Student: The target is a DUF4440 domain-containing protein from the Terrabacteria group.

Target sequence: MSKHTELQIIEIEERLRQAMLKSDLAELDALIAPELIFTGYLGQLVSKEQDLDMHRSGAIAIQSIMPSERQIQLNDGFSIVSVRMYMSSSYQGTQMEGNFRFTRVWAVSSVGLLQIVAGHVGMVAS

Starting nanobody: EVQLVESGGGLVQPGGSLRLSCAASGFTFRVDVMGWFRQAPGQEREFVALIDWRDGKTDYEDSAKGRFTISRDNAKNTVYLQMNSLKPEDTGVYFCAALIRKPGSKRAQEYWGQGTQVTVSS

Predicted structure:
């Protein structure tokens, strides 16, 4: 298994941030693994298809993502990112603003691309 | 406590040049990556250039290629950005960023500087 560099992870994390801001379906499709396991901030499971559907339908529209406190751990075959994101977004017509912490696992997926294979987002108090 | 301090910003006419620098200081640490991001008014912060501290490999955003050069001085924990052929669209606050770890740690943490203003106008 090739080991990705921290620079590559920084770059793909920025690609993801831009794709989320633009609801760029093609880029999100390229960055998210078909086997994604993602847990939302309410404990709900979100599949790749559900995530793309929220962007496609306009159920989620993100105006701002300001990352901070990013930590990156490189491992053999996968990398783990923890990042705090102050986000301003509209979710199903309700404007939301707040701090969230994302944990993402990047790995070469079943389709042979570096993609998000697992993730979890939690709310950050204060 | 790691601190990043930028310098070298200013006002310049189109076609001009600026050299930015950013020094990392603090307790014992290892720099993994350093680089530059910029933010124009009303815009999201965007990637400009990064340099891997270990092997010196660089990466640039498309509009910077051929005009900007990132370099490092490992002894001073300092990163530089030489910006040539500056255009009005290069205007913004330029932030130094670094991915830094304590020796032996598997985790690197991201740090940001306060930013330095670059204004390109005629």
């Amino acid at each position: 298994m090739s080991k990705h560099t921290e620079l590559q992870i920084i770059e793909i994390e920025e690609r993801l941030r831009q794709a989320m801001l633009k609801s760029d379906l093609a880029e999100l499709d390229a960055l998210i693994a078909p086997e994604l396991i993602f847990t939302g901030y309410l404990g709900q499971l979100v599949s790749k298809e559900q995530d793309l559907d929220m962007h496609r339908s306009g159920a989620i529209a993100i105006q701002s993502i300001m990352p901070s406190e990013r930590q990156i751990q490189l491992n053999d075959g996968f990398s783990i990112v923890s990042v705090r994101m102050y986000m301003s977004s509209s979710y199903q017509g309700t404007q939301m603003e707040g701090n969230f912490r994302f944990t993402r696992v990047w790995a070469v997926s079943s389709v042979g691309l570096l993609q998000i294979v697992a993730g979890h987002v939690g709310m950050v108090a204060s | 406590e790691v601190q990043l301090v930028e310098s070298g910003g200013g006002l310049v006419q189109p076609g001009g040049s600026l050299r930015l620098s950013c020094a990392a200081s603090g307790f014992t640490f290892r720099v993994d990556v350093m680089g530059w991001f910029r933010q124009a008014p009303g815009q999201e912060r965007e990637f400009v250039a990064l340099i891997d501290w270990r092997d010196g490999k660089t990466d640039y955003e498309d509009s910077a290629k051929g005009r900007f050069t990132i370099s490092r001085d490992n002894a001073k924990n300092t990163v530089y950005l030489q910006m040539n052929s500056l255009k009005p669209e290069d205007t913004g606050v330029y932030f130094c960023a670094a991915l830094i770890r304590k020796p032996g740690s598997k985790r690197a943490q991201e740090y940001w500087g306060q930013g330095t203003q670059v204004t390109v106008s005629s």

Tutor: The structures and binding effects are predictions rather than measurements, and may be mistaken.

Student: Numbering each chain sequentially, the first mutation is R30D in the binder's CDR1. I'm worried it might wreck binding. Should I be?

Tutor: No, it is predicted to leave binding about the same. Neither arginine nor aspartate keeps a lasting contact with the target here, which probably explains why reversing the charge matters so little. The starting design remains the parent, the best design so far and the basis for the next mutant.

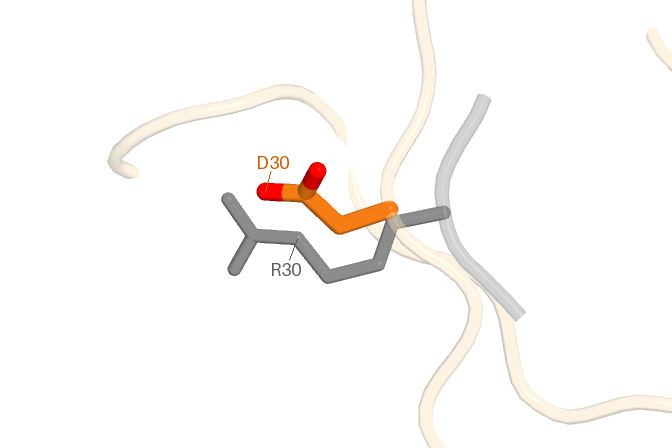
R30D, with the old side chain gray and the new one orange; target residues, otherwise blue, are too distant to appear. Each close-up shows one of several predicted models, with close polar atoms joined by dashes; the discussion ignores those that don't recur across predictions.

Student: Might the R107I mutant, in CDR3, be expected to bind more poorly?

Tutor: No, it is predicted to bind better, and it becomes the parent. The arginine hydrogen-bonds to target Q71 and rests against Q73, whereas isoleucine lies against Q71. Binder K106 and Q109 gain hydrogen bonds to target N75 and Q71, respectively. Isoleucine favors an extended backbone, so it may help this stretch of CDR3 align with the target's strand.

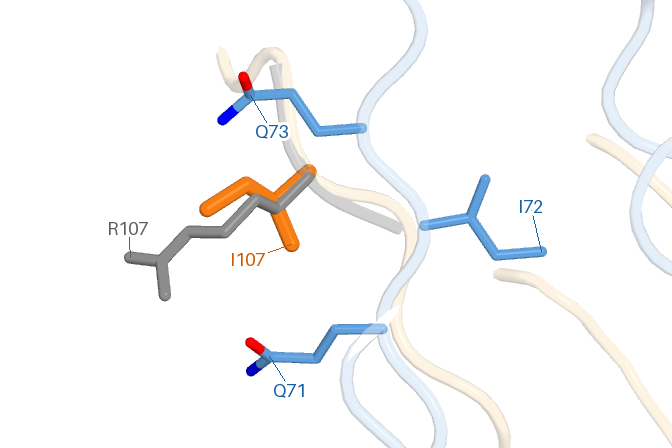
R107I beside target Q71, I72 and Q73.

Student: Does combining V33G in CDR1 with A108F in CDR3 sacrifice binding strength?

Tutor: Yes, predicted strength falls sharply. In the parent, binder V33 touches target I10, and the backbone of binder A108 hydrogen-bonds to that of target I72. The mutant cannot be placed reliably on the target, so there are no new contacts to interpret. Glycine removes a hydrophobic side chain and phenylalanine adds bulk, and either could be responsible.

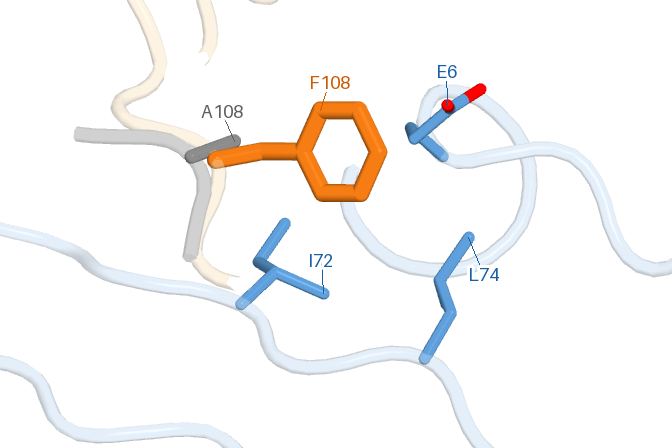
A108F with target E6, I72 and L74.

Student: Should I worry that A108S might ruin binding?

Tutor: No, modelled binding hardly changes, and the parent stays. Serine keeps the backbone hydrogen bond with target I72, although binder K106 loses touch with target Q73. A small polar side chain seems to fit about as well as alanine.

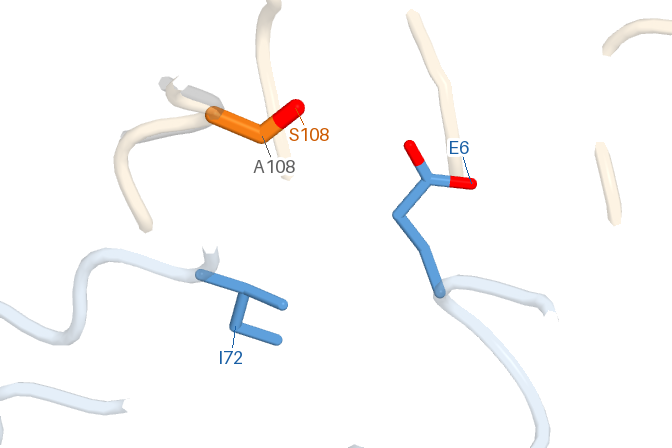
A108S near target E6 and I72.

Student: Would you expect D32Y, in CDR1, to bind more poorly?

Tutor: Yes, poorer binding is expected. The aspartate sits close to target E6, another negative charge, and tyrosine removes that repulsion while still touching E6. But although binder V33 gains a contact with target L7, binder E44, F47 and L50 lose theirs with target L21, E14 and I10, respectively. The large ring may disturb how the rest of the binder sits.

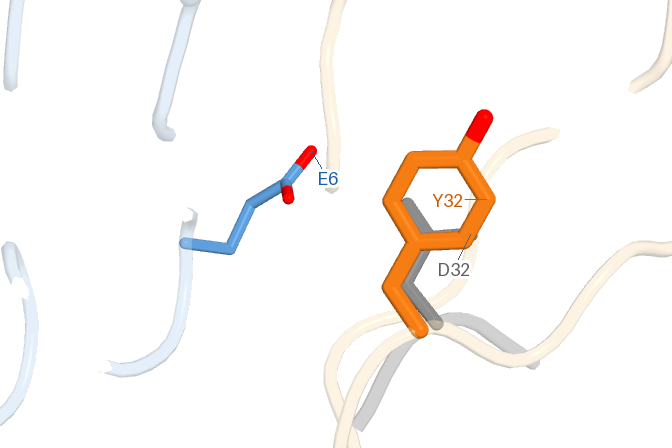
D32Y next to target E6.

Student: Does L99K, in CDR3, cost binding strength?

Tutor: Yes, a large loss is predicted. The leucine nestles against target E6, I10 and I72, between a helix and a strand. With lysine, no dependable binding arrangement emerges. A likely reason is the cost of burying a charge beside those hydrophobic isoleucines.

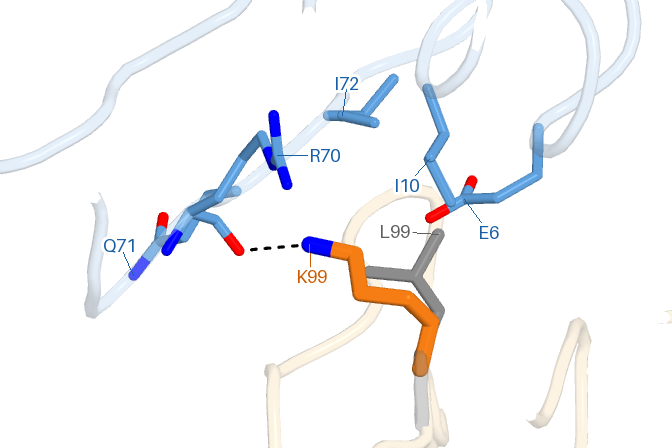
L99K among target E6, I10, R70, Q71 and I72.

Student: I'm worried that D32S in CDR1 with R101H in CDR3 might wreck binding. Should I be?

Tutor: No, the pair is predicted to enhance it, and both join R107I in the parent. Serine replaces the repulsion from target E6 with a hydrogen bond, while histidine trades arginine's salt bridge to E6 for another hydrogen bond. Binder V33 also reaches target L7, and binder E110 gains a hydrogen bond to the backbone of target R70. Relieving the repulsion without adding bulk plausibly helps, but this mutant cannot separate the two mutations.

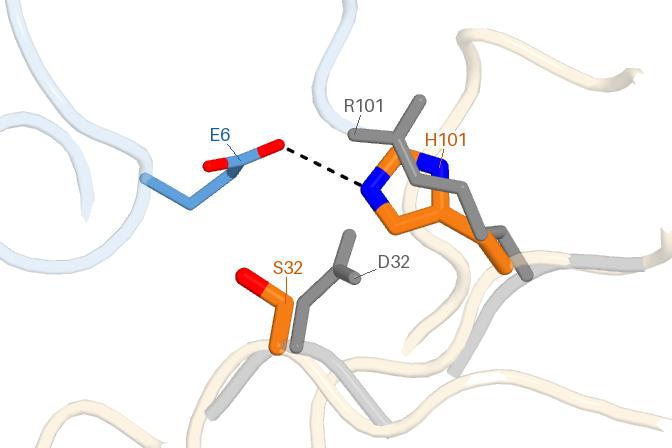
D32S and R101H around target E6.

Student: Might the A108W mutant bind the target less well?

Tutor: Yes, far poorer binding is expected. Like alanine, tryptophan touches target E6 and keeps the backbone bond with I72, and it also reaches L74. Yet binder H101 loses its hydrogen bond to target E6, binder E110 loses one to the backbone of target R70, and binder K106 leaves target Q73. Making room for the ring seems to dislodge neighboring parts of CDR3.

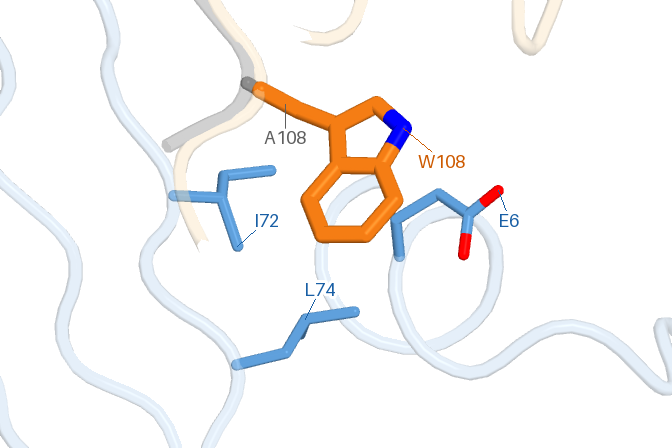
A108W with target E6, I72 and L74.

Student: Does A108F on its own sacrifice binding strength?

Tutor: Yes, predicted strength drops steeply. Phenylalanine gains the same contact with target L74 as tryptophan, and the same interactions disappear elsewhere. So in this parent it does harm without V33G, again suggesting limited room.

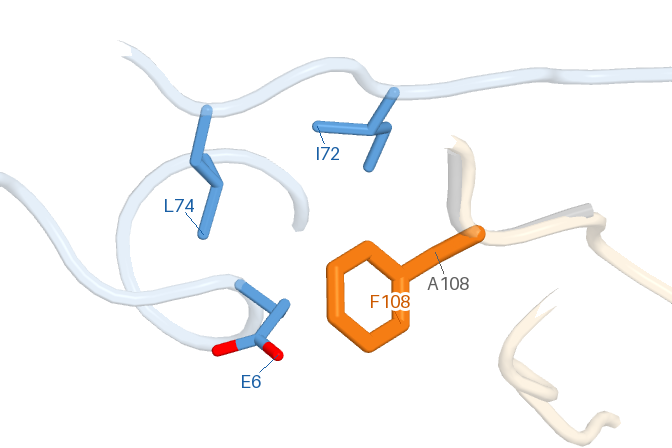
A108F beside target E6, I72 and L74.

Student: Should I be concerned about S32A together with A108I?

Tutor: Yes, binding is predicted to worsen greatly. Alanine cannot make serine's hydrogen bond to target E6. Isoleucine keeps the backbone bond with target I72 and reaches L74, but the binder shifts, losing contacts at target I10, I65 and Q71. That fits crowding at position 108, although the missing serine hydroxyl may contribute too.

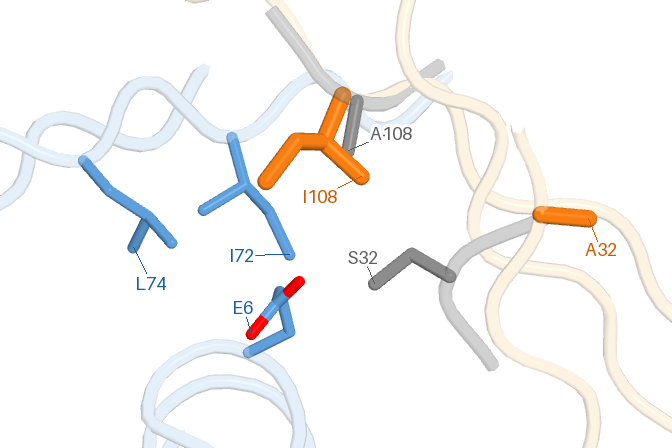
A108I and S32A with target E6, I72 and L74.

Student: Is D52N, in CDR2, expected to bind more poorly?

Tutor: Yes, the prediction is for weaker binding. Aspartate only grazes target T5 and L7, and the similarly sized but neutral asparagine grazes just L7. These faint contacts don't explain the loss.

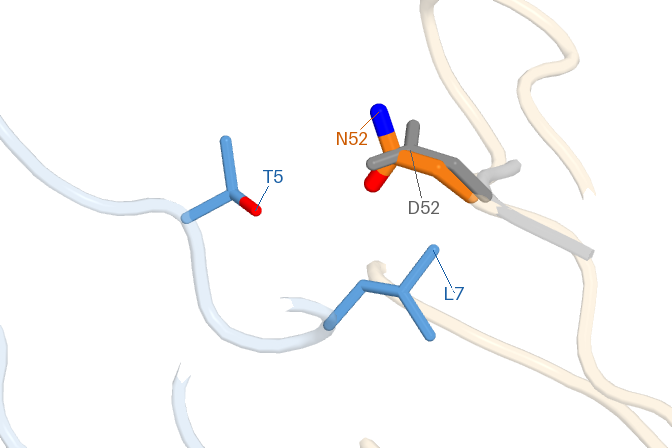
D52N near target T5 and L7.

Student: Does S32F give up binding strength?

Tutor: Yes, a great deal of it in the prediction. Phenylalanine leans against target E6 but cannot replace serine's hydrogen bond. The bonds from binder H101 to target E6 and from binder E110 to the backbone of target R70 also go. New interactions, including a salt bridge from binder R54 to target E6, apparently don't compensate. As with tyrosine, an aromatic ring seems too bulky here.

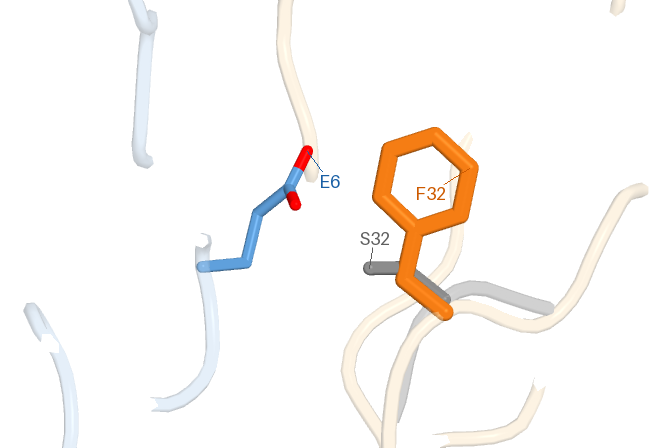
S32F next to target E6.

Student: I'm uneasy about D55S in CDR2 combined with H101R. Could they wreck binding?

Tutor: No, computed binding stays about level, so the parent is kept. Binder position 55 has no persistent contact either way, and the restored arginine forms a salt bridge with target E6 in place of histidine's hydrogen bond. Either residue seems acceptable at 101. That hints that D32S drives the earlier paired gain, though D55S keeps this from being a clean comparison.

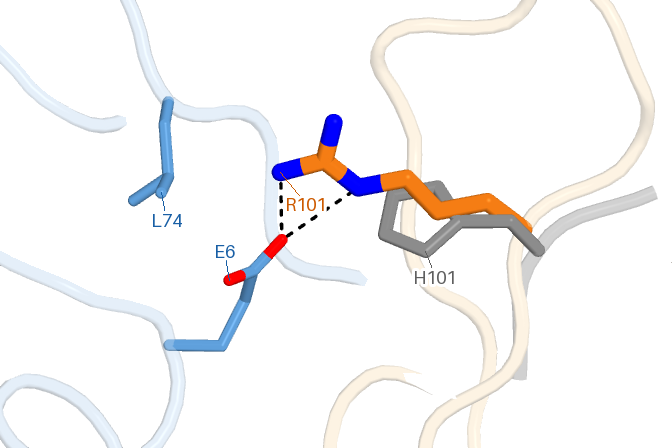
H101R with target E6 and L74.

Student: Might Q109Y, in CDR3, be expected to weaken binding?

Tutor: No, predicted binding is similar, and the parent keeps glutamine. Tyrosine gives up the hydrogen bond to target Q71 but still lies against that residue. The bond may be worth little, or the ring's contact may make up for it.

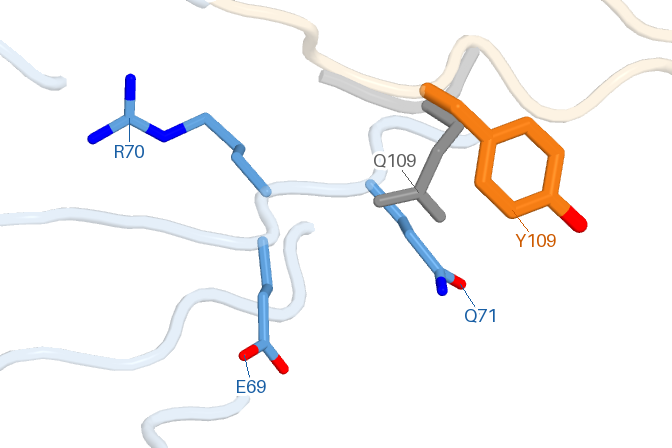
Q109Y alongside target E69, R70 and Q71.

Student: Does H101R with E110F, both in CDR3, sacrifice binding strength?

Tutor: Yes, the expected loss is large. Binder R101 again forms a salt bridge with target E6. Phenylalanine keeps the backbone pairing with target R70 and touches I10, but loses glutamate's salt bridge to R70 and its side-chain hydrogen bonds to the target backbone at E69 and R70. Binder L99 also loses contact with target I10. Since H101R is tolerated alongside D55S, E110F is the likelier cause, though it isn't tested alone.

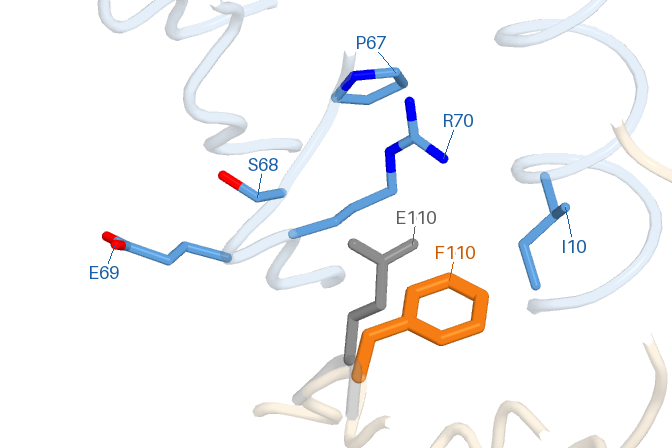
E110F with target I10 and the stretch from P67 to R70.

Student: Should I worry about what D59H, in CDR2, does to binding?

Tutor: No, it is predicted to make little difference, and it isn't carried forward. Histidine still touches target E11 and removes the repulsion between the two acids, but binder E110 loses its salt bridge with target R70. The effects may cancel, or both may be minor.

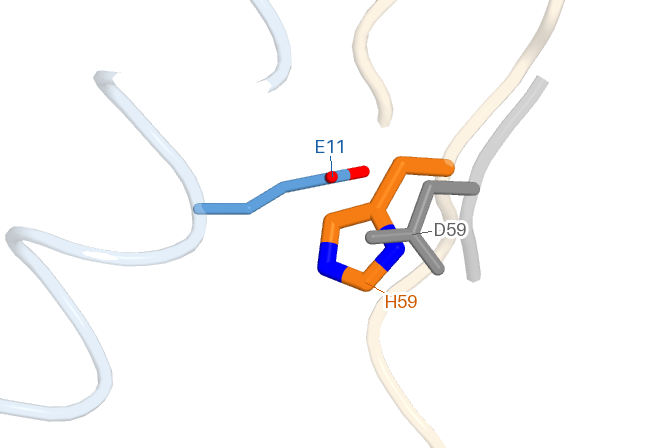
D59H beside target E11.

Student: Might the L99W mutant bind the target more poorly?

Tutor: No, better binding is expected, and it becomes the parent. Leucine touches target E6, I10 and I72, while tryptophan keeps only I10, and binder Q109 no longer rests against target Q71. The contacts alone don't explain the gain. Perhaps the broad ring covers the hydrophobic surface at I10 more effectively.

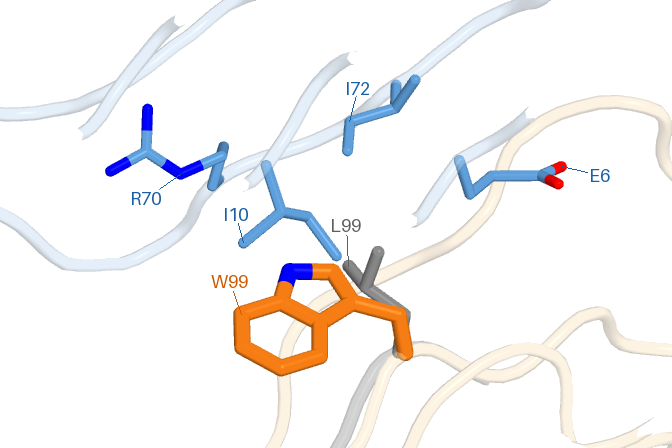
L99W among target E6, I10, R70 and I72.

Student: Does L50N in CDR2, together with W99Q, cost binding strength?

Tutor: Yes, predicted binding weakens. Binder L50 touches target L7 and I10, whereas asparagine keeps only L7. Glutamine at 99 still meets I10, but with a smaller, polar side chain. Binder S32 also loses its hydrogen bond to target E6, and binder E44 its salt bridge to target R17. Polar residues probably suit this hydrophobic patch poorly, though neither mutation can be singled out.

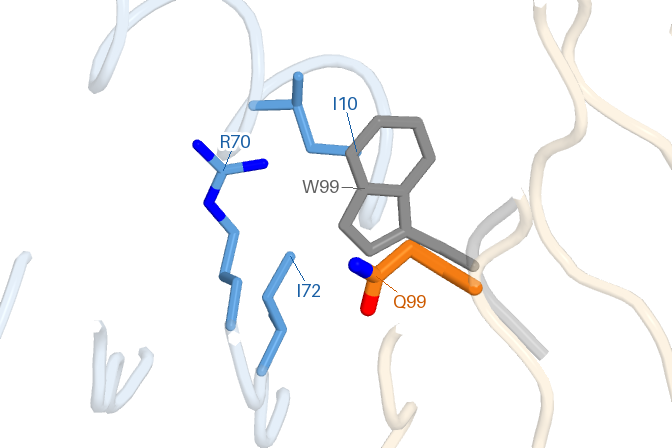
W99Q with target I10, R70 and I72.

Student: Which design comes out best overall?

Tutor: The one carrying D32S, L99W, R101H and R107I. It is predicted to bind far better than the starting nanobody, and its interface is modelled with confidence.

Final sequence: EVQLVESGGGLVQPGGSLRLSCAASGFTFRVSVMGWFRQAPGQEREFVALIDWRDGKTDYEDSAKGRFTISRDNAKNTVYLQMNSLKPEDTGVYFCAAWIHKPGSKIAQEYWGQGTQVTVSS

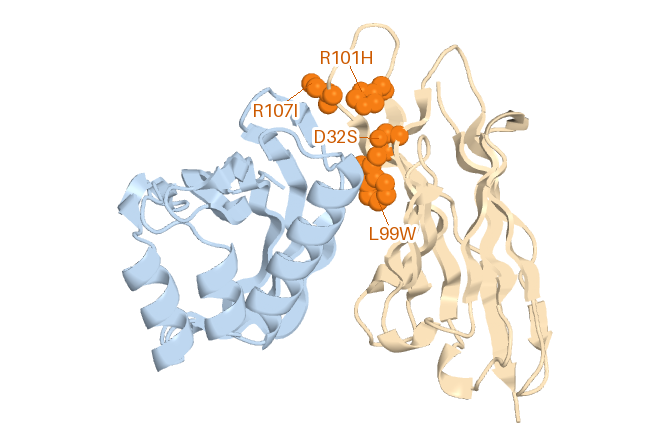
The whole final complex, with the target pale blue, the binder pale orange, and D32S, L99W, R101H and R107I as orange spheres.

Student: So what does this target want from a binder?

Tutor: The predictions favor hydrophobic cover for target L7 and I10, supplied by binder V33, L50 and W99. Beside that patch, target E6 suits hydrogen-bond donors: a small serine at binder position 32, and histidine or arginine at 101.

Along the target's strand, they favor backbone pairing from binder positions 108 and 110 to target I72 and R70. The binder does best with isoleucine rather than arginine at 107, a small residue at 108, and glutamate at 110 to engage both the charge and the backbone of R70. Binder framework residues E44 and R45 hold target R17, and F47 meets target E14, though no mutant tests them. Binder positions 30, 55, 59 and 109 tolerate the changes tried.

The predictions argue against aromatic rings at 32, bulk at 108, lysine at 99 and asparagine at 52. Paired mutations also caution against glycine at 33, phenylalanine at 110, and making both 50 and 99 polar.